# Antibody side chains at the surface of Late control gene D protein

The target is Late control gene D protein (GPD) from Rhodanobacteraceae: MKLQIEGQSLRVRIGEVELASLLVGQPVVSHTRFTHDMSLSCTLRAVAGAAARFSGPAVAWTIDLPEDSLRAYAATLPSRDGLTFVLESGEGEPLELLFDVDVRDSVRHRRAK

The starting antibody Fv, with heavy (H:) and light (L:) chains each numbered sequentially: VH: QVQLQESGPGLVKPSETLSLTCTVSGFTLFFHRIHWVRQAPGKGLEWLGVIDQEKDTYYNTPFTSRLTISVDTSKNQFSLKLSSVTAADTAVYYCARSEADALAHWGQGTLVTVSS VL: EIVLTQSPDFQSVTPKEKVTITCRASQSIGGYLHWYQQKPDQSPKLLIKHASSLESGIPSRFSGSGSGTDFTLTINSLEAEDAATYYCQQSYSDLSTFGQGTKLEIK

Backbone model:
Amino acid sequence: MKLQIEGQSLRVRIGEVELASLLVGQPVVSHTRFTHDMSLSCTLRAVAGAAARFSGPAVAWTIDLPEDSLRAYAATLPSRDGLTFVLESGEGEPLELLFDVDVRDSVRHRRAK
Amino acid sequence: QVQLQESGPGLVKPSETLSLTCTVSGFTLFFHRIHWVRQAPGKGLEWLGVIDQEKDTYYNTPFTSRLTISVDTSKNQFSLKLSSVTAADTAVYYCARSEADALAHWGQGTLVTVSS
Amino acid sequence: EIVLTQSPDFQSVTPKEKVTITCRASQSIGGYLHWYQQKPDQSPKLLIKHASSLESGIPSRFSGSGSGTDFTLTINSLEAEDAATYYCQQSYSDLSTFGQGTKLEIK
């Protein structure tokens, strides 16, 4: 899992193995240790419903992605575009999320003929 | 609301460089790919190229030596430059944003005429 | 380069008739074909993505089918507002291409 943050924009990129896990109901976790006393975990989950959600404390993120959107997106892979979501962040500008699957990994996985 | 708008000089002399901008709003620039497409008067659509979320560019083969696509994230602008233009480069130029690899959002287009 | 060849180039049609437009790819492109409508002095408008998926807000009289090399756009019960030029586009390659276009006119 690769994470990119710029202002109110969050990008999450995974590979095909991680996507396969996500689609069978297994969470996908990334963990980064910054210091002895500080780390970040980020968990992706496929959930029922139409809305994406961002939740959890500052050091343990949970990102819920609509399962039907993930399955529809997976059917278009390899794709150079991603899924985008607008998430409420309280008052002010919303959090924007880009979720994508590494296109080079998708090509190797799906177009090996 | 997603909006794209092309702008440019309208008239360019032969052998000079055509320069266009696509000003965008309603979305995060580095989340999306921006394509450029042109249409000569009375002719079909011609795909020129694309800039992706990592600023990598892919150009249609006839244009690889003349075409430059770039982005300025501070200005919410994409740019197209086409060098050494001739009358054959007279066209309406479009920028478009893709979704699931289909061109879902288009600018209104801008006419560029190459004439002495 | 992947060449897309549309057929016919031009067709004059009567309202309420069924219209079929074809797009043939020079190599297999799976389902990575999209259809666009362009009216005079307007930008192209996405109709069908991935061969058969109707874009939101497009009337249900439009449908698409095919995979591999042979693709079809169908307009059931043509309306006068459907007078336009139609293009197919492939996104299988990093270098996208359009078909040459099919112009429909209403009699």

All structures and binding effects described here are computed predictions, with no experimental measurement behind them.

## The heavy-chain loops

What happens when H:Phe30 to Ser in CDR-H1 is combined with H:Gln53 to Asp in CDR-H2?

Result: Predicted binding is essentially unchanged, so the starting design remains the incumbent, the best so far. H:Ser30 replaces ring packing against target Glu6 and Ser9 with a hydrogen bond to Glu6. H:Asp53 gives up a hydrogen bond to the target's Arg80 backbone for salt bridges with Arg11 and Arg13, but sits near the like charge of target Asp100. Gains and losses may cancel.

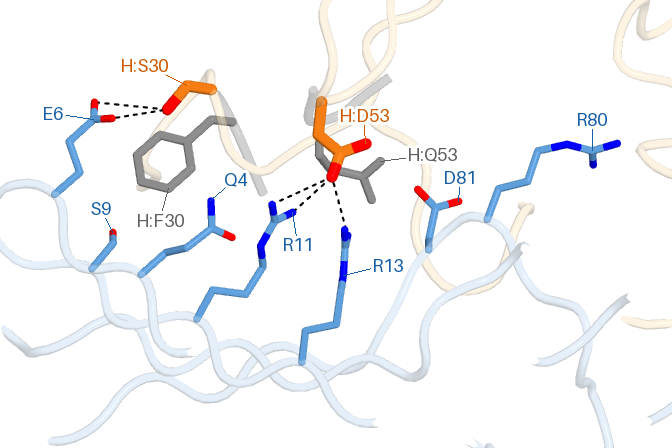
H:Gln53 to Asp and H:Phe30 to Ser near target Glu6, Arg11 and Arg13, with old side chains gray, new ones orange and target residues blue. Here and below, any dashes link polar atoms that lie close in one sampled model; a bond that most other predictions lack is treated as absent in the text.

What if H:Phe30 to Ser is paired instead with H:Ala100 to Thr in CDR-H3?

Result: This variant is a better predicted binder, and both edits carry forward. H:Ser30 again bonds to target Glu6. Where H:Ala100 offers a backbone hydrogen bond to target Asp81, the larger threonine rests against Tyr73 in a target helix. That contact is a plausible source of the gain, though neither edit is tested alone.

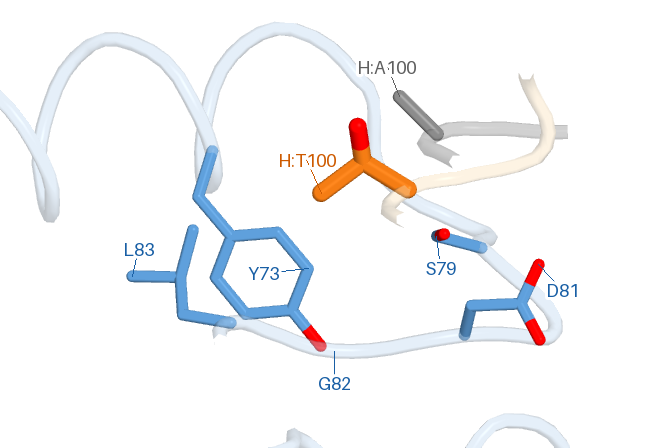
H:Ala100 to Thr beside target Tyr73, Asp81 and Leu83.

## The third CDR of each chain

How does H:Thr100's design respond to L:Ser91 to Glu in CDR-L3?

Result: Predicted affinity holds about level, and the serine stays. Either residue bonds to target Arg80 through its own backbone, which may explain why the side chain matters little. Glutamate also brings a negative charge near target Asp81, with no evident net cost.

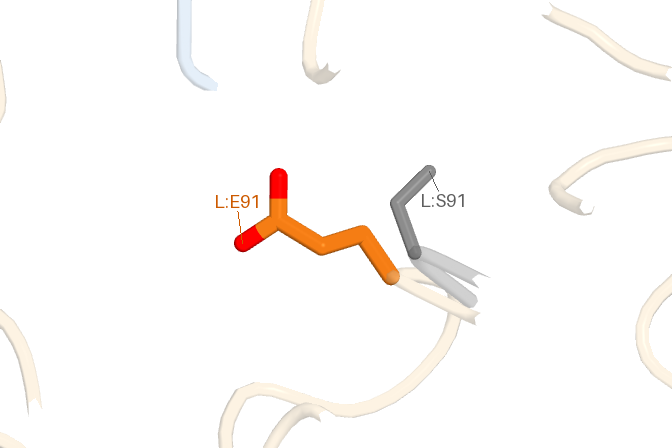
L:Ser91 to Glu, with no target residue near enough to be drawn.

What does H:Thr100 to Val, a methyl in place of a hydroxyl, do?

Result: Predicted affinity rises, and this variant becomes the incumbent. Valine keeps the contact with target Tyr73 and adds one with Thr76. Since threonine and valine have nearly the same shape, the gain suggests that this face of the helix prefers a nonpolar partner.

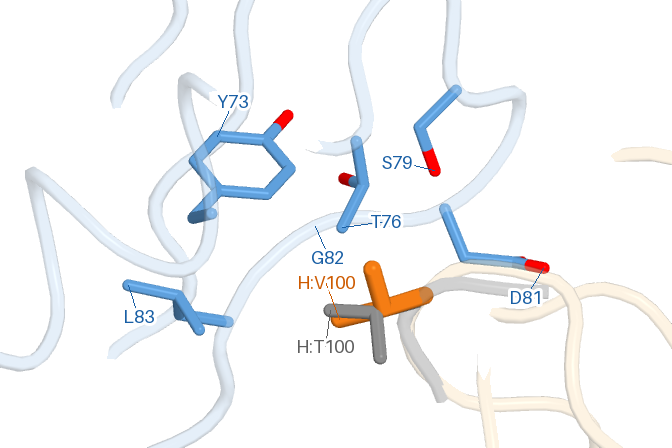
H:Thr100 to Val beside target Tyr73, Thr76 and Gly82.

Does ring size matter in CDR-L3, with L:Tyr92 to Trp?

Result: The two are roughly tied in the prediction, so tyrosine is retained. Both lie against target Arg111 and make a backbone hydrogen bond to Arg80. The larger ring finds no additional partner, while H:Gln53 loses its contact with target Arg11.

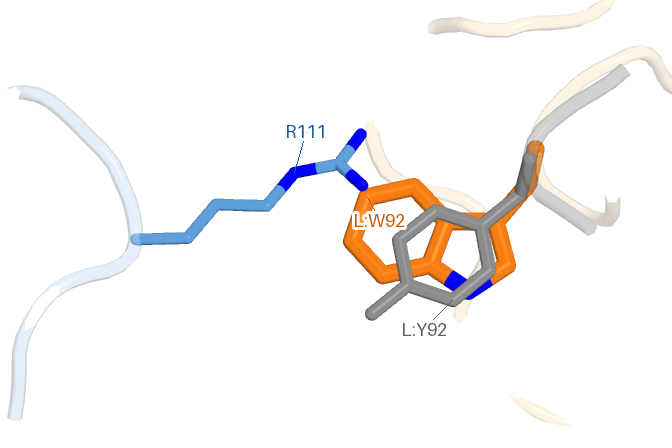
L:Tyr92 to Trp next to target Arg111.

## CDR-H1 and CDR-H3

What follows from shortening a CDR-H1 side chain, H:Leu29 to Val?

Result: Predicted binding stays much the same, and so the incumbent stands. Neither residue touches the target consistently. A position can lie within a binding loop without being part of the interface.

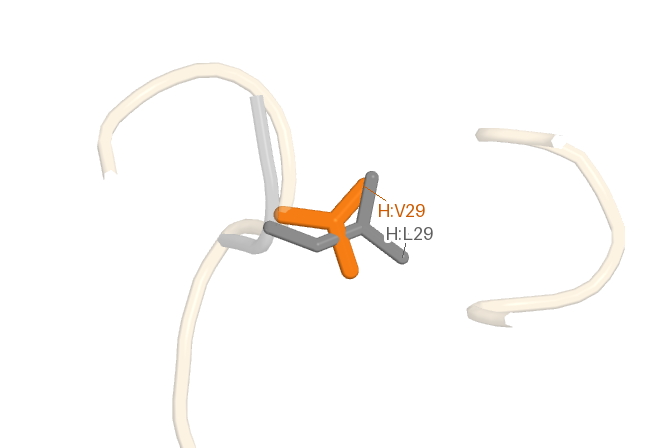
H:Leu29 to Val, with no target residue within drawing range.

And what of H:Arg97 to Ser, at the base of CDR-H3?

Result: Predicted affinity falls sharply, and the edit is dropped. In the incumbent, H:Arg97 forms a salt bridge with target Glu96, for which serine has neither the charge nor the reach. The variant cannot be placed reliably on the target, so blaming the missing bridge is an inference.

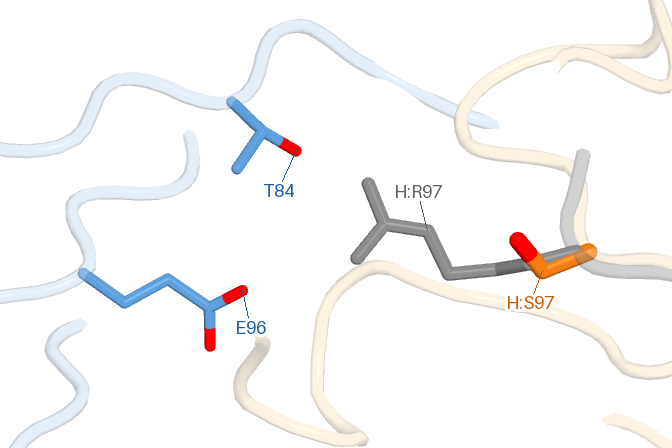
H:Arg97 to Ser, overlaid on the earlier design's pose, near target Thr84 and Glu96.

How does CDR-H3 take H:Arg97 to Lys together with H:Asp101 to Pro?

Result: The variant is a far poorer predicted binder, and neither edit is kept. Lysine preserves the charge but not the bridge to target Glu96. H:Asp101 hydrogen-bonds to the target loop at Ser79, Arg80 and Asp81, whereas proline, lacking a polar side chain and a backbone NH, only grazes it. The backbone bonds from L:Ser91 and L:Tyr92 to target Arg80 also disappear. Either edit, or both, could be responsible.

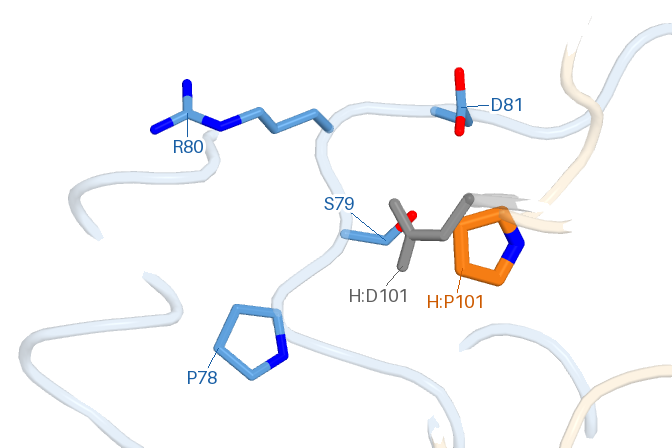
H:Asp101 to Pro at the target loop from Pro78 to Asp81.

What is the effect of H:Phe31 to Thr in CDR-H1?

Result: Predicted binding is greatly reduced, so phenylalanine stays. Its ring spreads across Gln4, Glu6, Ser9, Arg11 and Leu98 on the target's strands, while threonine reaches only Leu98. H:Thr28 also loses its hydrogen bond to target Ser9. Broad coverage seems important here: even polar side chains have carbon stems on which a ring can rest.

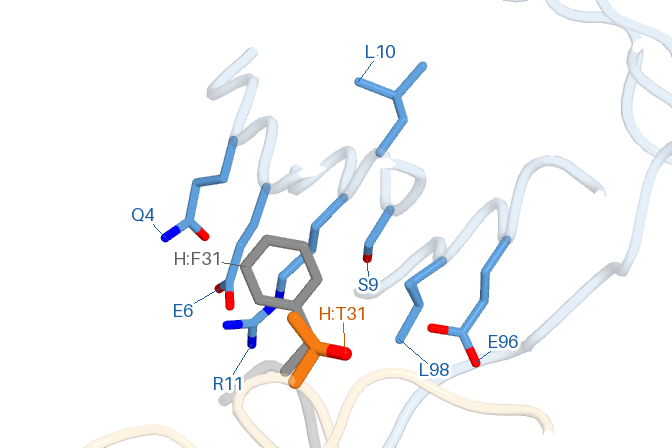
H:Phe31 to Thr among target Gln4, Glu6, Ser9, Arg11 and Leu98.

## Around target Thr76 and Arg80

Where does H:Val100 to Tyr, made along with L:Asp94 to Arg in CDR-L3, leave the design?

Result: It comes out behind in the prediction, and the incumbent stays. H:Tyr100 still meets target Tyr73 and Thr76 and extends to Leu83. L:Arg94, however, replaces a salt bridge to target Arg80 with neighbouring positive charges. Among other shifts, the bridge from H:Arg97 to target Glu96 is lost. The charge reversal is a natural suspect, but the tyrosine's share cannot be separated.

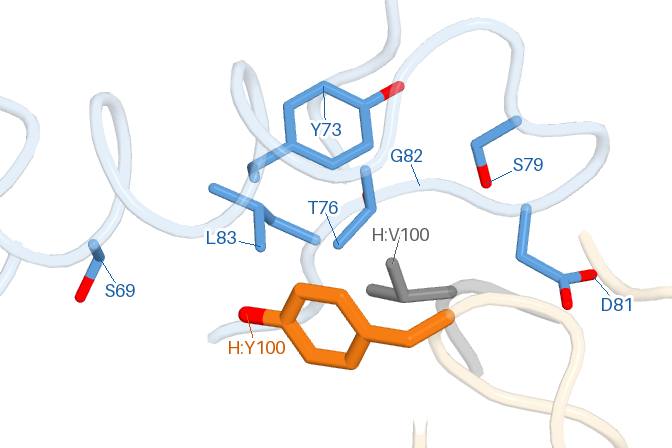
H:Val100 to Tyr near target Tyr73, Thr76 and Leu83.

What about L:Tyr32 to Arg in CDR-L1?

Result: Predicted affinity hardly moves, and the edit is not adopted. Like tyrosine, arginine hydrogen-bonds to the backbone of target Thr76, Leu77 and Pro78 and leans on Pro78, although the bond to Arg111 goes. Keeping most of these contacts apparently suffices.

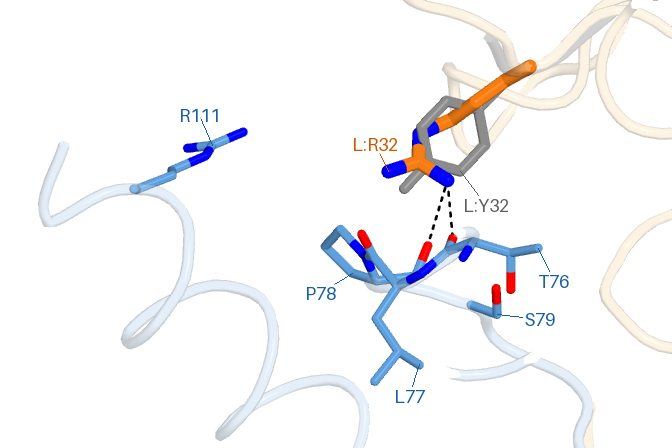
L:Tyr32 to Arg beside target Thr76, Leu77, Pro78 and Arg111.

How does H:Gln53 to Glu, which adds charge at nearly constant shape, fare?

Result: It comes out far behind in the prediction and is discarded. Glutamine lies against target Arg11 and hydrogen-bonds to the Arg80 backbone. Glutamate gains a salt bridge with Arg11 but cannot donate that hydrogen bond. Yet aspartate also loses the bond, with no net penalty in the earlier paired variant. Its shorter reach, its bridge to target Arg13 or its different sequence context might account for this; the contacts do not settle it.

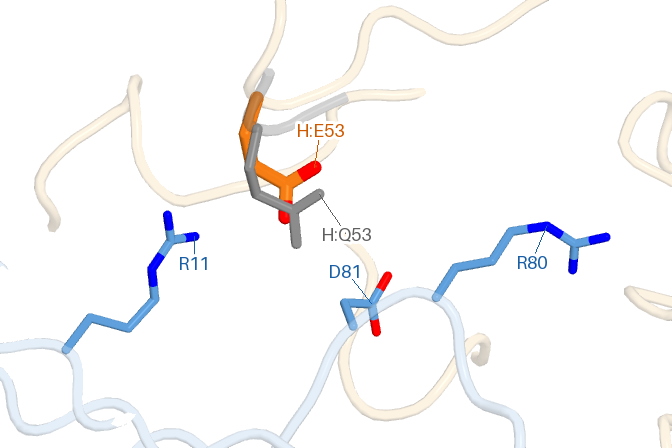
H:Gln53 to Glu near target Arg11, Arg80 and Asp81.

What comes of L:His50 to Gln in CDR-L2?

Result: Predicted binding is reduced, and histidine remains. Both residues touch target Thr76, but in the variant H:Val100 no longer meets target Tyr73. The histidine ring may help seat CDR-H3 against the helix in a way that a flexible amide does not.

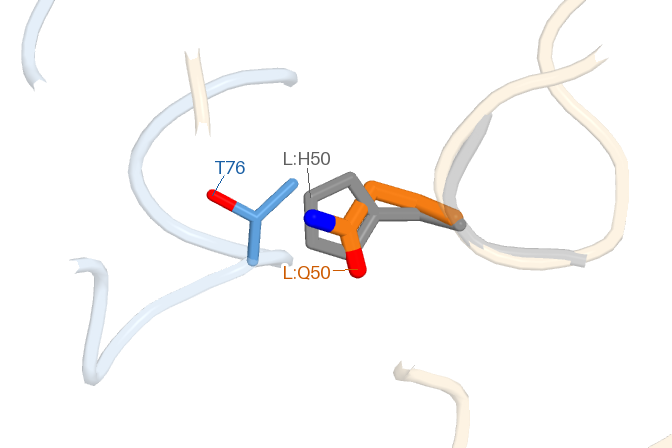
L:His50 to Gln next to target Thr76.

## The first CDR of each chain

What happens with H:Thr28 to Ser and H:His32 to Gln together in CDR-H1?

Result: Predicted affinity falls steeply, and both edits are set aside. H:Ser28 keeps a hydrogen bond to target Ser9 but loses threonine's packing and its backbone bond to target Glu96. H:His32 bonds to that same glutamate and rests on target Leu98, while glutamine makes no lasting contact. This pair alone cannot show which loss matters more.

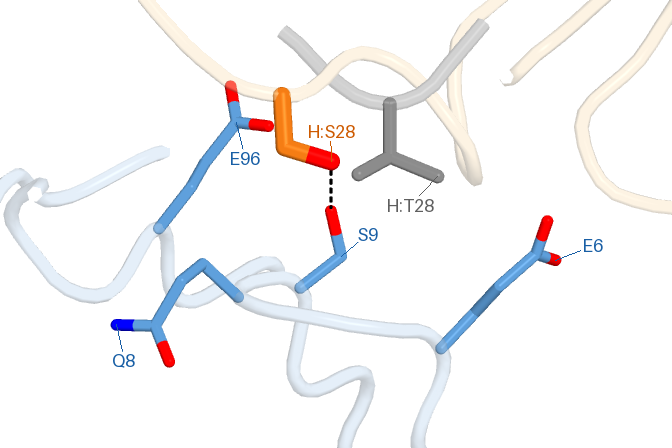
H:Thr28 to Ser near target Glu6, Ser9 and Glu96.

And on the light chain, what does L:Tyr32 to His do?

Result: Predicted binding is improved, making this variant the incumbent. Histidine retains the packing on target Pro78 and the hydrogen bond to Arg111, while giving up tyrosine's bonds to the target backbone. Meanwhile H:Asp101 exchanges its bond to target Ser79 for packing and a salt bridge with Arg80 and a bond to the Asp81 backbone. The benefit may be indirect, with the smaller ring letting CDR-H3 settle differently on the loop.

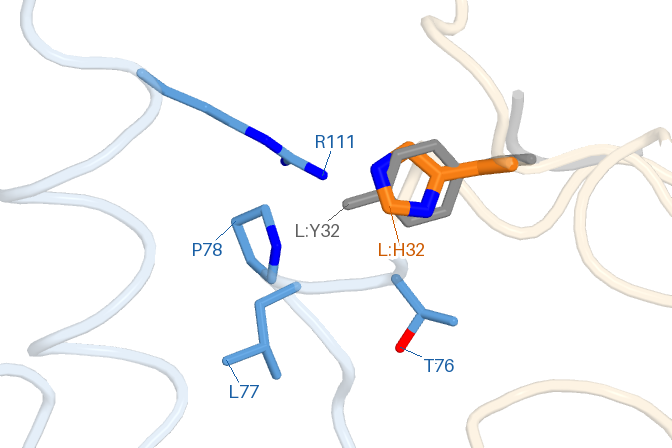
L:Tyr32 to His beside target Thr76, Leu77, Pro78 and Arg111.

## Target Asp81 and the strands

How does H:Ser98 to Arg in CDR-H3 play out?

Result: This is a much poorer predicted binder, and serine is kept. H:Ser98 hydrogen-bonds to target Asp81, so a positive charge might look attractive, but the variant has no trustworthy bound arrangement. Arginine may simply be too large for the site.

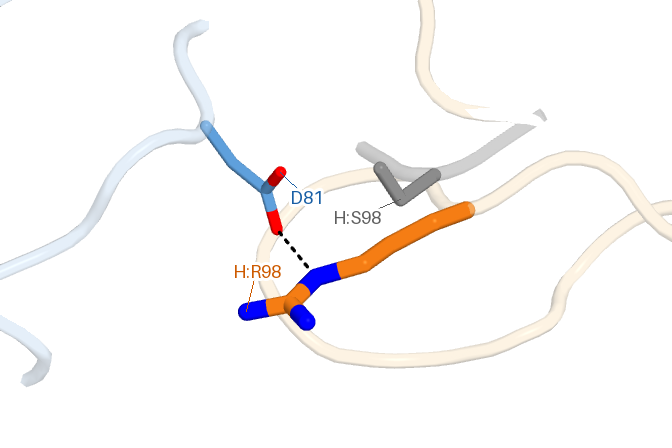
H:Ser98 to Arg next to target Asp81.

What about H:Ser98 to His?

Result: Predicted binding is again strongly reduced, leaving the incumbent in place. Histidine only brushes target Asp81, and the hydrogen bond is gone. H:Arg33 stops packing against that aspartate, and H:Asp101 loses its bridge to target Arg80. Both replacements suggest a tight space suited to a small hydrogen-bond donor.

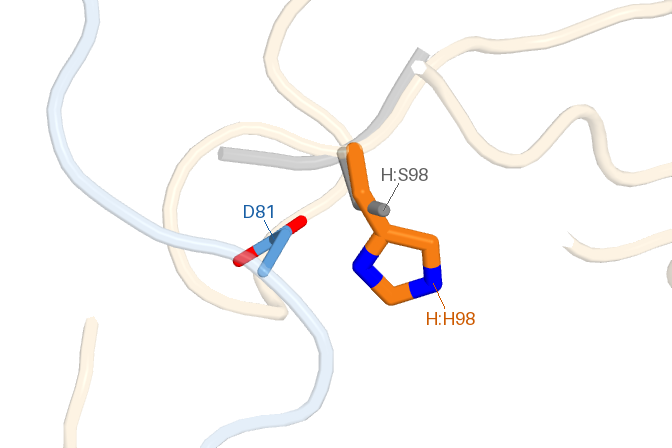
H:Ser98 to His next to target Asp81.

What does H:Thr28 to Ser do by itself?

Result: Predicted binding is about unchanged, and threonine stays. Serine gives up the contacts with target Ser9, but hydrogen-bonds to Glu6 and preserves the backbone bond to Glu96. This points to H:His32 to Gln as the likely cause of the earlier pair's decline, though the incumbent has since changed and the edits could interact.

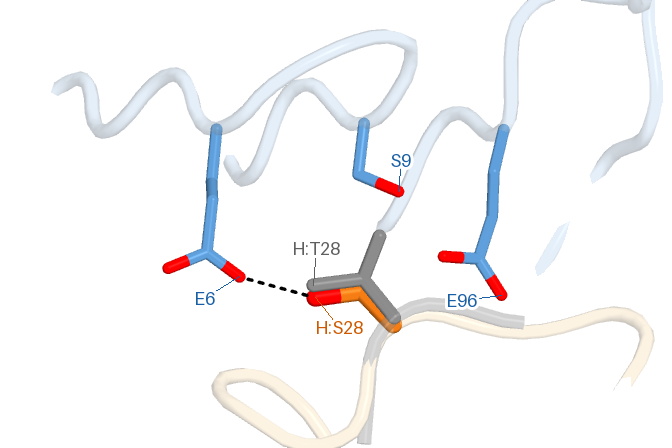
H:Thr28 to Ser beside target Glu6, Ser9 and Glu96.

## The whole interface

The best design overall carries H:Phe30 to Ser, H:Ala100 to Val (by way of Thr) and L:Tyr32 to His. It is a far better predicted binder than the start, and its interface is modelled with confidence.

Its sequence is: VH: QVQLQESGPGLVKPSETLSLTCTVSGFTLSFHRIHWVRQAPGKGLEWLGVIDQEKDTYYNTPFTSRLTISVDTSKNQFSLKLSSVTAADTAVYYCARSEVDALAHWGQGTLVTVSS VL: EIVLTQSPDFQSVTPKEKVTITCRASQSIGGHLHWYQQKPDQSPKLLIKHASSLESGIPSRFSGSGSGTDFTLTINSLEAEDAATYYCQQSYSDLSTFGQGTKLEIK

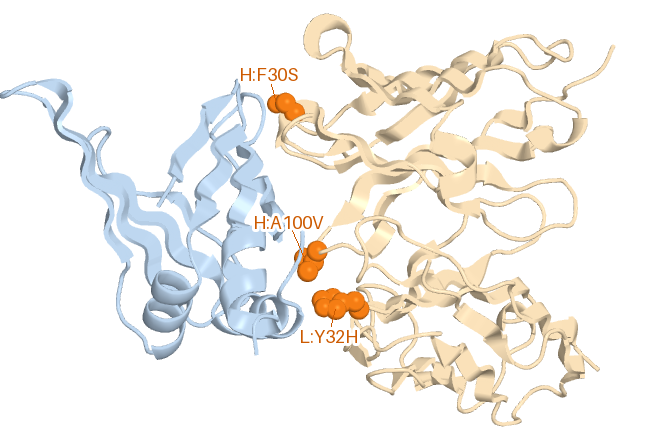
The final complex, with the target pale blue, the binder pale orange and side chains that differ from the start as orange spheres.

What, then, does this target want from a binder? At its Arg80 and Asp81 loop, the predictions favor closely fitted polar groups: a small hydroxyl at H:Ser98, H:Arg33 opposite the aspartate, and H:Asp101 and L:Asp94 opposite the arginine. Support for those acids comes from contacts and paired edits, and for H:Arg33 from contacts alone.

On the target's strands, they favor a broad aromatic ring at H:Phe31, H:Arg97 and probably H:His32 facing target Glu96, and neutral H:Gln53 over glutamate. On the target's Tyr73 and Thr76 helix, compact, nonpolar H:Val100 does best, with the ring of L:His50 alongside. Near target Pro78, L:His32 is preferred to tyrosine or arginine.

H:Thr28, H:Leu29, L:Ser91 and L:Tyr92 tolerate the single replacements tried. The predictions argue against bulk at H:Ser98, trimming H:Phe31 or H:Arg97, and probably proline at H:Asp101 or positive charge at L:Asp94. They also caution against adding a charge merely because its opposite is nearby, since a new salt bridge may not repay the packing and hydrogen bonds it displaces.